Engineer: What is the target, and where does the binder sit on it?

Analyst: It is the oxoglutarate dehydrogenase inhibitor from Anaeromyxobacter, possibly just one domain. The site spans several strands, their neighboring loops and a bit of helix, mixing hydrophobic and charged side chains. All structures and binding effects here are computed, not measured.

Engineer: The target sequence is: MLATFDLAGPAAAPSLVCSFASHLDAFGRVLRLSDGLTIGRADQADLPVDDRGASRLHARIARRQDGAWTITDLGSTNGTFVNGVRVRSAVLRDGDEIRVGAVTAFRFSARGDLRRTALAA

Our starting minibinder is: MTNEERKKILEELQKIADEKFKSGKMSEYDYKIFMRFAKFLYKNIEEFSEEAIDAAISFMKSLLASQ

The predicted pose of the binder on its target:
């Protein structure tokens, strides 16, 4: 029943919050997710990462028809990790840690309500 | 958990990174990024949400374990 509103207020799409990166100014940055978002070193990636261990097109985040969000490794050289476990594909849950590359990590926020930003912002 | 407890964890993680770097188990690239990030978090811990700090600490532990 989608006509019901079980929200604590209008929910934004879920987001990724940068929890670690090679550049300090990335820490705490929030990216709202859209279906099909790509992560990688390539200029065409939706979420570019500056990380020597990441592939050009490393992983993709997508929304399933049931509303769940998934991350899928796109054949990356070094793998995609969720909560320290290498995955081919995984359903993301609130608070999950995603690692791509050597030193780049994000936290998945299902509600999109994390508000603290990096100091550089 | 309090931010004082988080600061103590950041100190311990720095000690572990030092040990891994000195023993050759951690590259200079990873070590420099790790130490710069740890010191930045320590200094600025009140500037970020607890969730962001805890996510960073969780990743830092995972990074050290992989070395």

We call the best design so far the template. Binder Ser49, in the loop between helices 2 and 3, has no steady target contact. Could S49T strengthen binding?

Analyst: Yes, binding is predicted to improve, so this becomes the template. Thr49 forms a backbone-to-backbone hydrogen bond with target Ala118, as does binder Glu47 with target Ala120. Binder Ala52 gains contact with Ala118, while binder Ile53 leaves target Phe27. Threonine's branched side chain may favor an extended backbone that pairs with the target's tail.

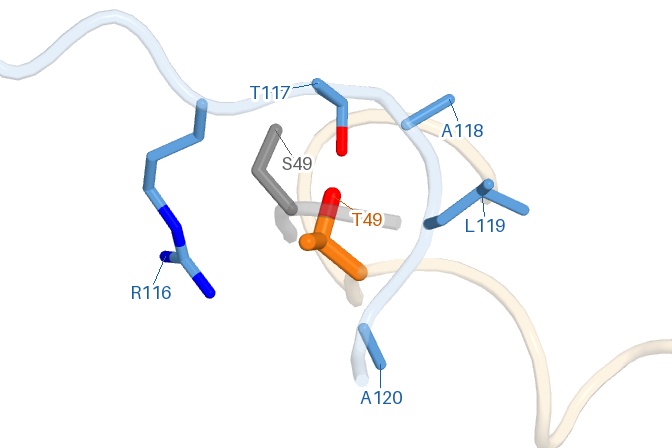
S49T, with the old side chain gray, the new one orange, and target residues Arg116 to Ala120 blue. In every panel, a dashed line is a polar contact in that particular model; only those that persist from model to model count as bonds in the text.

Engineer: Binder Phe48, in that loop, rests against target Phe27, Ala118 and Leu119. In helix 3, Met60 contacts target Phe20, Ser62 grazes target Glu97, and Leu63 brushes target Ala102 and Val103. Do F48I, M60V, S62H and L63V together hurt or help?

Analyst: They hurt predicted binding badly, leaving no reliable model of the complex. Shortening three hydrophobic side chains may leave gaps, but no single edit can be blamed.

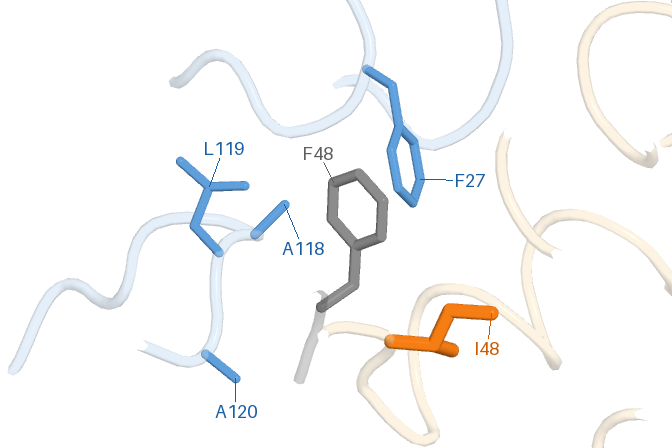
F48I overlaid on the template's pose, near target Phe27, Ala118 and Leu119.

Engineer: In binder helix 2, Phe37 contacts target Phe20, Leu24 and Phe27, and Glu47 has that backbone bond. In helix 3, Ala56 meets Phe27 and Ser58 skims Glu97. What is the net effect of F37N, E47Y, A56S and S58K?

Analyst: A large predicted loss, with the binder's placement uncertain. I suspect F37N, which puts a small polar amide against three hydrophobic target residues, though the other edits may contribute.

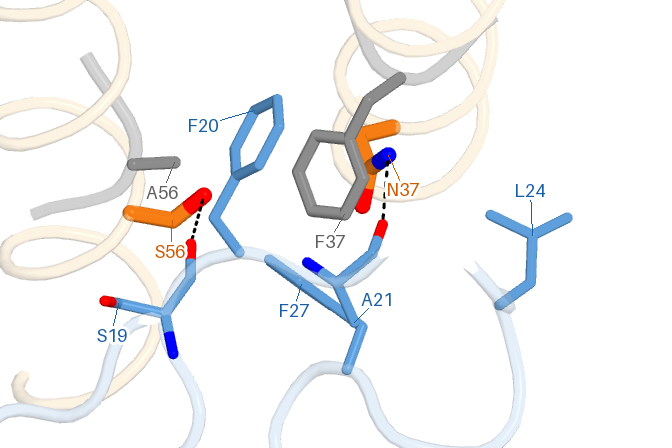
F37N and A56S beside target Phe20, Leu24 and Phe27.

Engineer: Binder Asp30, in helix 2, only brushes target Ala102 and Val103. Which way, if any, does D30F move binding when paired with F48L, at the loop residue touching target Phe27 and the tail?

Analyst: Predicted binding stays about level, so the template stands. Phe30 meets Val103, and Leu48 keeps Phe27 and Ala118 but loses Leu119. Binder Phe40 reaches Phe27, and Thr49 adds contacts with target Thr117 and Ala120. Gains and losses may cancel.

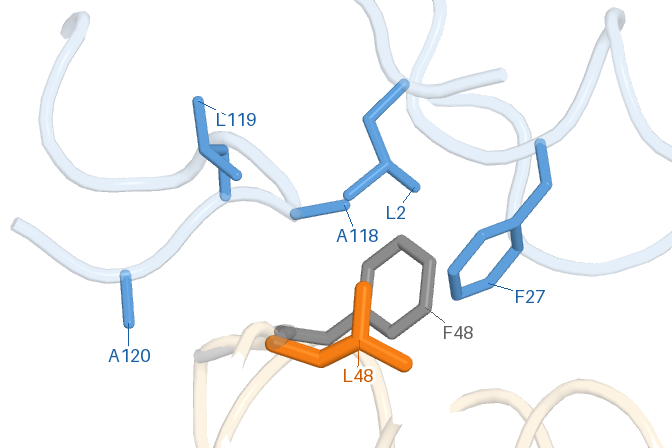
F48L beside target Phe27, Ala118 and Leu119.

Engineer: Could F37L alone boost binding, replacing the binder ring that spans target Phe20, Leu24 and Phe27?

Analyst: No, predicted binding falls sharply and no dependable pose emerges. Leucine is hydrophobic too, so this patch probably needs the ring's size and flat shape as well.

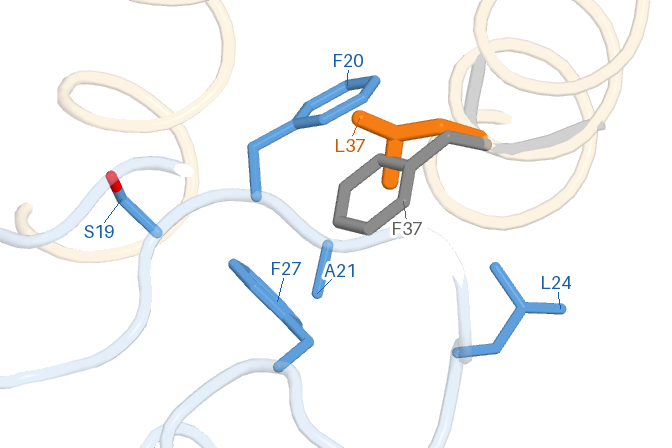
F37L overlaid on the template's pose, facing target Phe20, Leu24 and Phe27.

Engineer: F37H puts a different ring on that patch, and S58V changes the binder serine skimming target Glu97. Does the pair hurt or help?

Analyst: It hurts heavily in the prediction, and the docking is unresolved. Histidine is smaller and more polar than phenylalanine, so it probably covers the patch poorly. S58V's share is unknown.

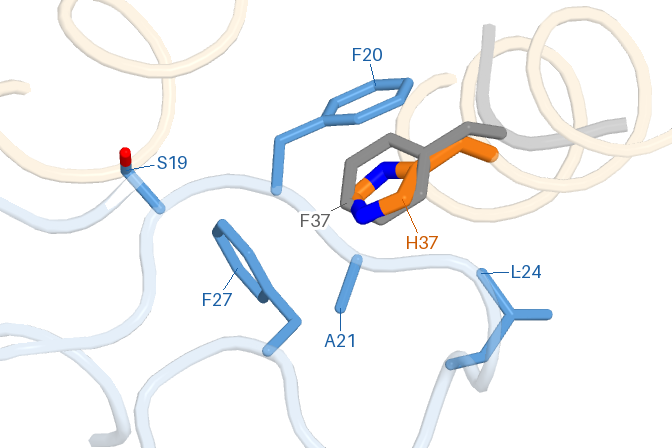
F37H among target Phe20, Leu24 and Phe27.

Engineer: Binder Leu41 in helix 2 and Ala56 in helix 3 both touch target Phe27. What is the net effect of L41M with A56V?

Analyst: A steep predicted loss, without a trustworthy pose. Valine may crowd the space beside Phe27 and suits a helix less than alanine, while flexible methionine may fit less snugly.

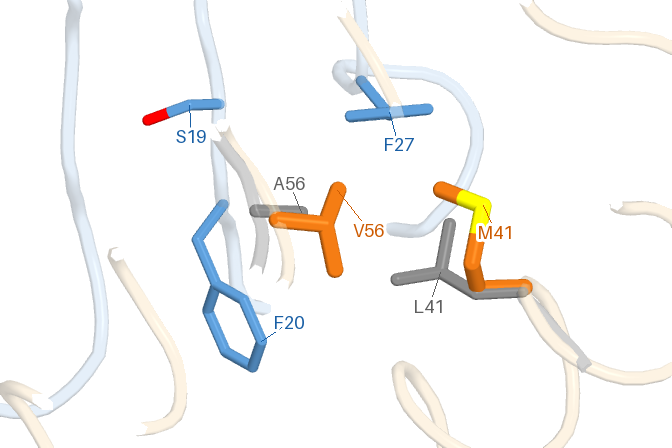
A56V and L41M overlaid on the template's pose, near target Ser19, Phe20 and Phe27.

Engineer: In binder helix 2, Ile33 contacts target Ser22 and Val103, and Arg36 and Phe40 contact target Leu24. Glu51, in helix 3, has a salt bridge with target Arg116. Where do I33Q, R36I, F40Y and E51A take binding?

Analyst: Far downward, by prediction. The three helix 2 replacements keep their partners, but Ala51 trades the salt bridge for contact with target Leu114. Binder Phe48 and Thr49 let go of Ala118, and binder Tyr29 loses a hydrogen bond to target Arg52 while gaining contact with Ala102. A looser hold on the tail may explain part of the drop.

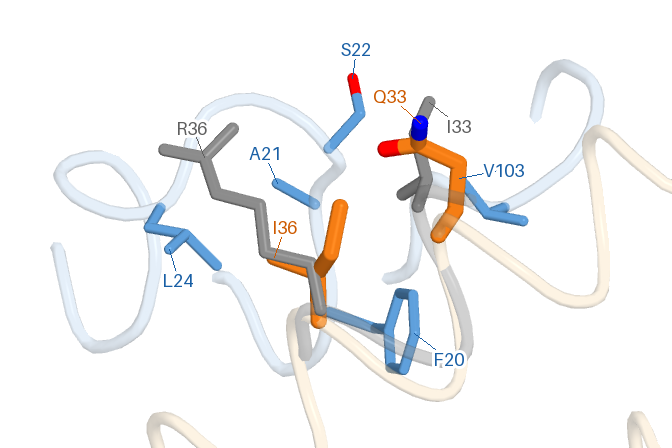
I33Q and R36I near target Ser22, Leu24 and Val103.

Engineer: In binder helix 3, Ala52 touches target Ala118, and Phe59 lies across target Phe20, Glu97, Arg99, Val103 and Ala105. Could A52G with F59L improve binding?

Analyst: No, binding is expected to be much weaker, and the pose is uncertain. Leucine probably cannot cover that broad surface, and glycine may loosen the helix.

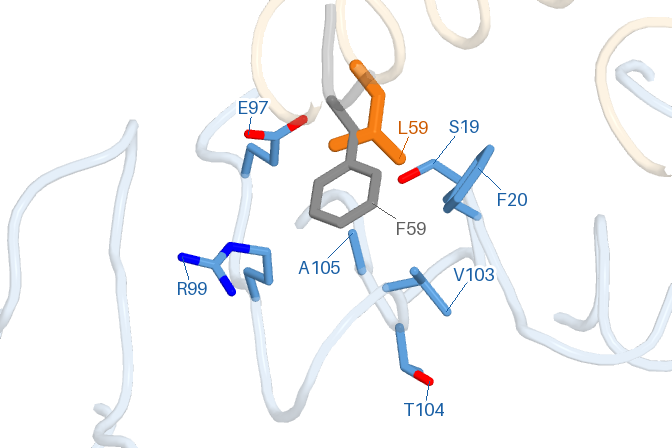
F59L facing target Phe20, Glu97, Arg99, Val103 and Ala105.

Engineer: Binder Phe40 leans on target Leu24, and Phe48 on target Phe27 and the tail. Does F40W with F48L hurt or help?

Analyst: It hurts greatly, as modeled, with no convincing complex. Leu48 is tolerated alongside D30F, so the trouble may be tryptophan's bulk or this particular combination.

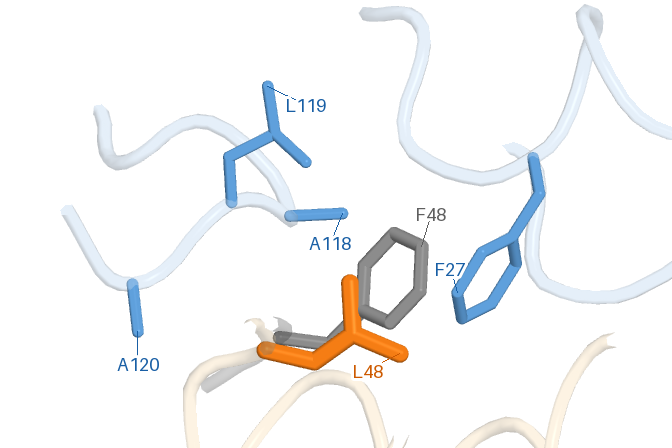
F48L overlaid on the template's pose, beside target Phe27, Ala118 and Leu119.

Engineer: What is the net effect of F40W alone, at that contact with target Leu24?

Analyst: A predicted loss, though milder than with F48L. Trp40 reaches both Leu24 and Phe27, but binder Glu47 loses its bond to target Ala120, and Ala52 leaves target Ala118. The larger ring may shift the binder at the expense of these tail contacts.

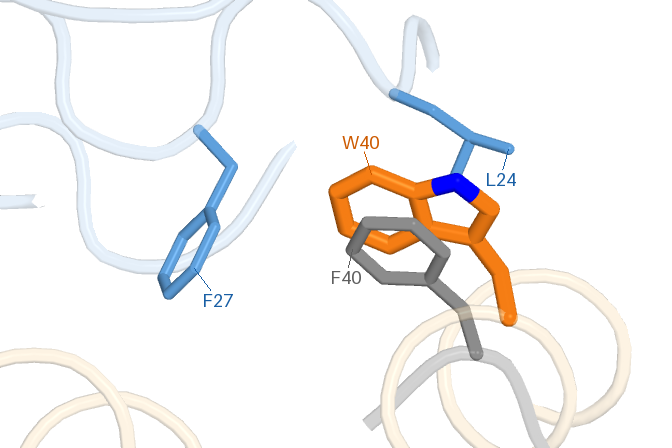
F40W beside target Leu24 and Phe27.

Engineer: Now combine D30F, F40W, A56S and S62R. The old binder residues respectively brush target Ala102 and Val103, contact Leu24, contact Phe27 and graze Glu97. Which way does binding move?

Analyst: Upward in the prediction, and all four edits enter the template. Arg62 forms a salt bridge with Glu97, hydrogen-bonds to the backbone of target Asn83 and touches Gly84. Ser56 keeps Phe27 and hydrogen-bonds to the backbone of target Ser19. Phe30 covers Ala102 and Val103, and Trp40 spans Leu24 and Phe27. Elsewhere the binder gains contacts with target Phe20 and Arg107, but loses its bonds to Arg52 and Ala120. The new polar links may outweigh tryptophan's cost, though this design cannot apportion credit.

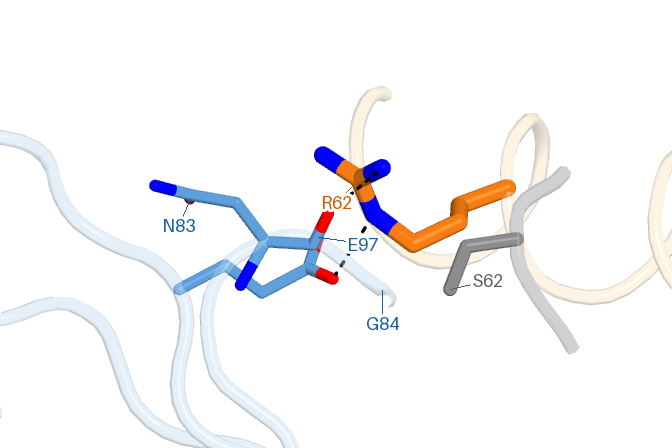
S62R beside target Asn83, Gly84 and Glu97.

Engineer: Binder Ile33 now contacts target Phe20 and Ser22, and Ser56 has its bond to Ser19. Glu51 skims target Val17, Arg107 and Ser109, and Leu63 skims Val103. Could I33D, E51S, S56Q and L63H raise affinity?

Analyst: No, predicted affinity drops steeply and the binder has no settled position. Aspartate would bring a charge against Phe20, and glutamine may be too long for serine's niche. Either is a plausible cause.

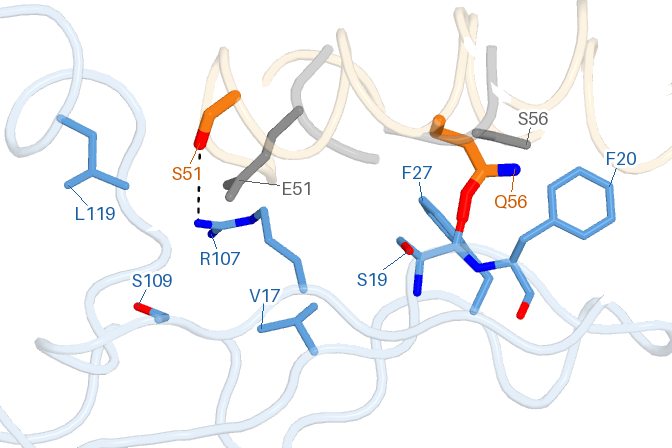
S56Q and E51S near target Val17, Ser19, Phe27 and Arg107.

Engineer: Binder Arg62 engages target Asn83, Gly84 and Glu97. Does R62A hurt or help?

Analyst: It hurts predicted binding severely, leaving no credible pose. Alanine offers neither the reach nor the charge for those contacts. Earlier templates dock with serine here, so the dependence on arginine may be specific to this template.

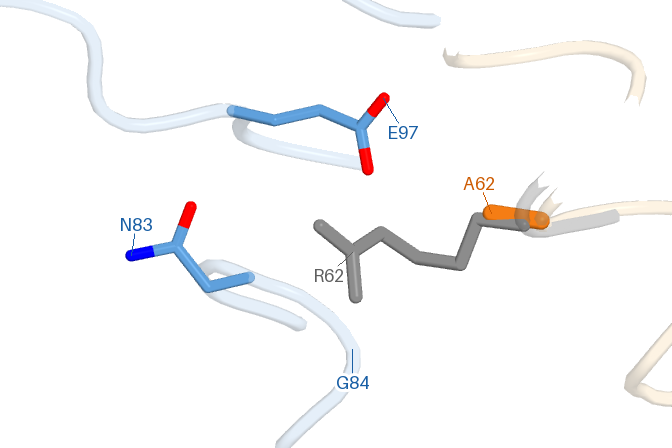
R62A near target Asn83, Gly84 and Glu97.

Engineer: Binder Met26, in a loop, has no steady target contact, and Leu63 just brushes target Val103. What is the net effect of M26I with L63F?

Analyst: A predicted gain, so both are carried forward. Phe63 lies against target Arg99, while Ile26 stays off the interface. Binder Tyr29 regains its bond to the backbone of target Arg52 and meets Ala102 and Val103, although Phe30 loses Ala102 and Phe59 loses Val103. An aromatic ring suits arginine's flat, charged group, which may explain the gain, but Ile26 could help indirectly.

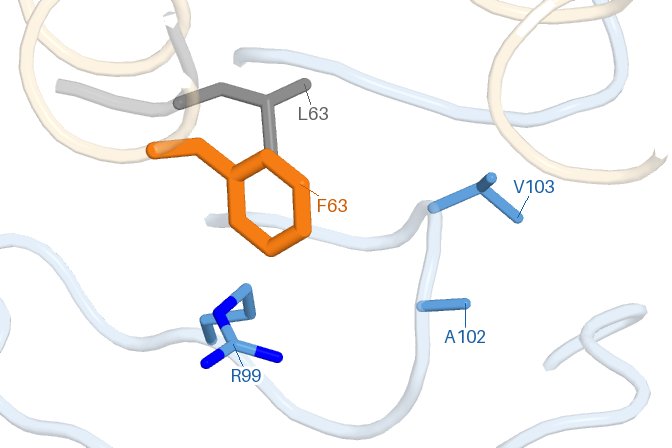
L63F beside target Arg99, Ala102 and Val103.

Engineer: Binder Ile33 now touches target Ser22 and Val103, and Trp40 touches Leu24 and Phe27. Glu51 has a salt bridge with target Arg107, and Ala52 meets target Phe27 and Thr117. Where do I33V, W40F, E51D and A52W send binding?

Analyst: Sharply downward, by prediction, with no reliable docking. Tryptophan probably overfills alanine's space, and the shorter aspartate may miss Arg107. Phe40 serves in earlier templates, so it is a weaker suspect.

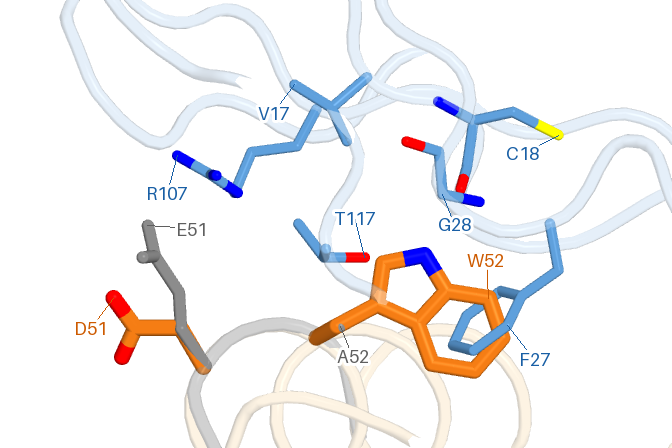
A52W and E51D overlaid on the template's pose, near target Phe27, Arg107 and Thr117.

Engineer: Which design is best overall?

Analyst: The one carrying M26I, D30F, F40W, S49T, A56S, S62R and L63F. It is predicted to bind far better than the start, with a confidently modeled interface.

Its sequence is: MTNEERKKILEELQKIADEKFKSGKISEYFYKIFMRFAKWLYKNIEEFTEEAIDASISFMKRFLASQ

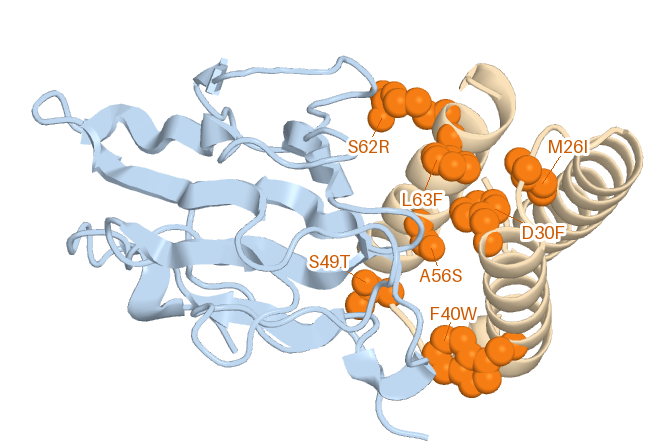
The final complex, with the target pale blue, the binder pale orange and the side chains that differ from the start as orange spheres.

Engineer: So what does this target want from a binder?

Analyst: The predictions favor hydrophobic cover over target Phe20, Leu24 and Phe27, centered on binder Phe37 and supported by Leu41, Phe48 and Met60. Binder Phe59 spans the target's strands, and Phe63 meets target Arg99. Binder positions 52 and 56 appear to need small side chains close to Phe27.

Around that core, they favor binder Thr49 pairing with the target's tail, Arg62 reaching target Glu97 and Asn83, and probably Glu51 facing target Arg107. The single edits support Phe37, Thr49 and Arg62 most directly, while the rest is inferred from combinations.

They argue against smaller or polar replacements for binder Phe37, stripping Arg62 and, less certainly, shrinking Phe59, putting a charge at 33 or adding bulk at 52 and 56. Binder Trp40 depends on context: alone it adds a contact yet lowers predicted binding, and it appears in an improvement only with accompanying edits.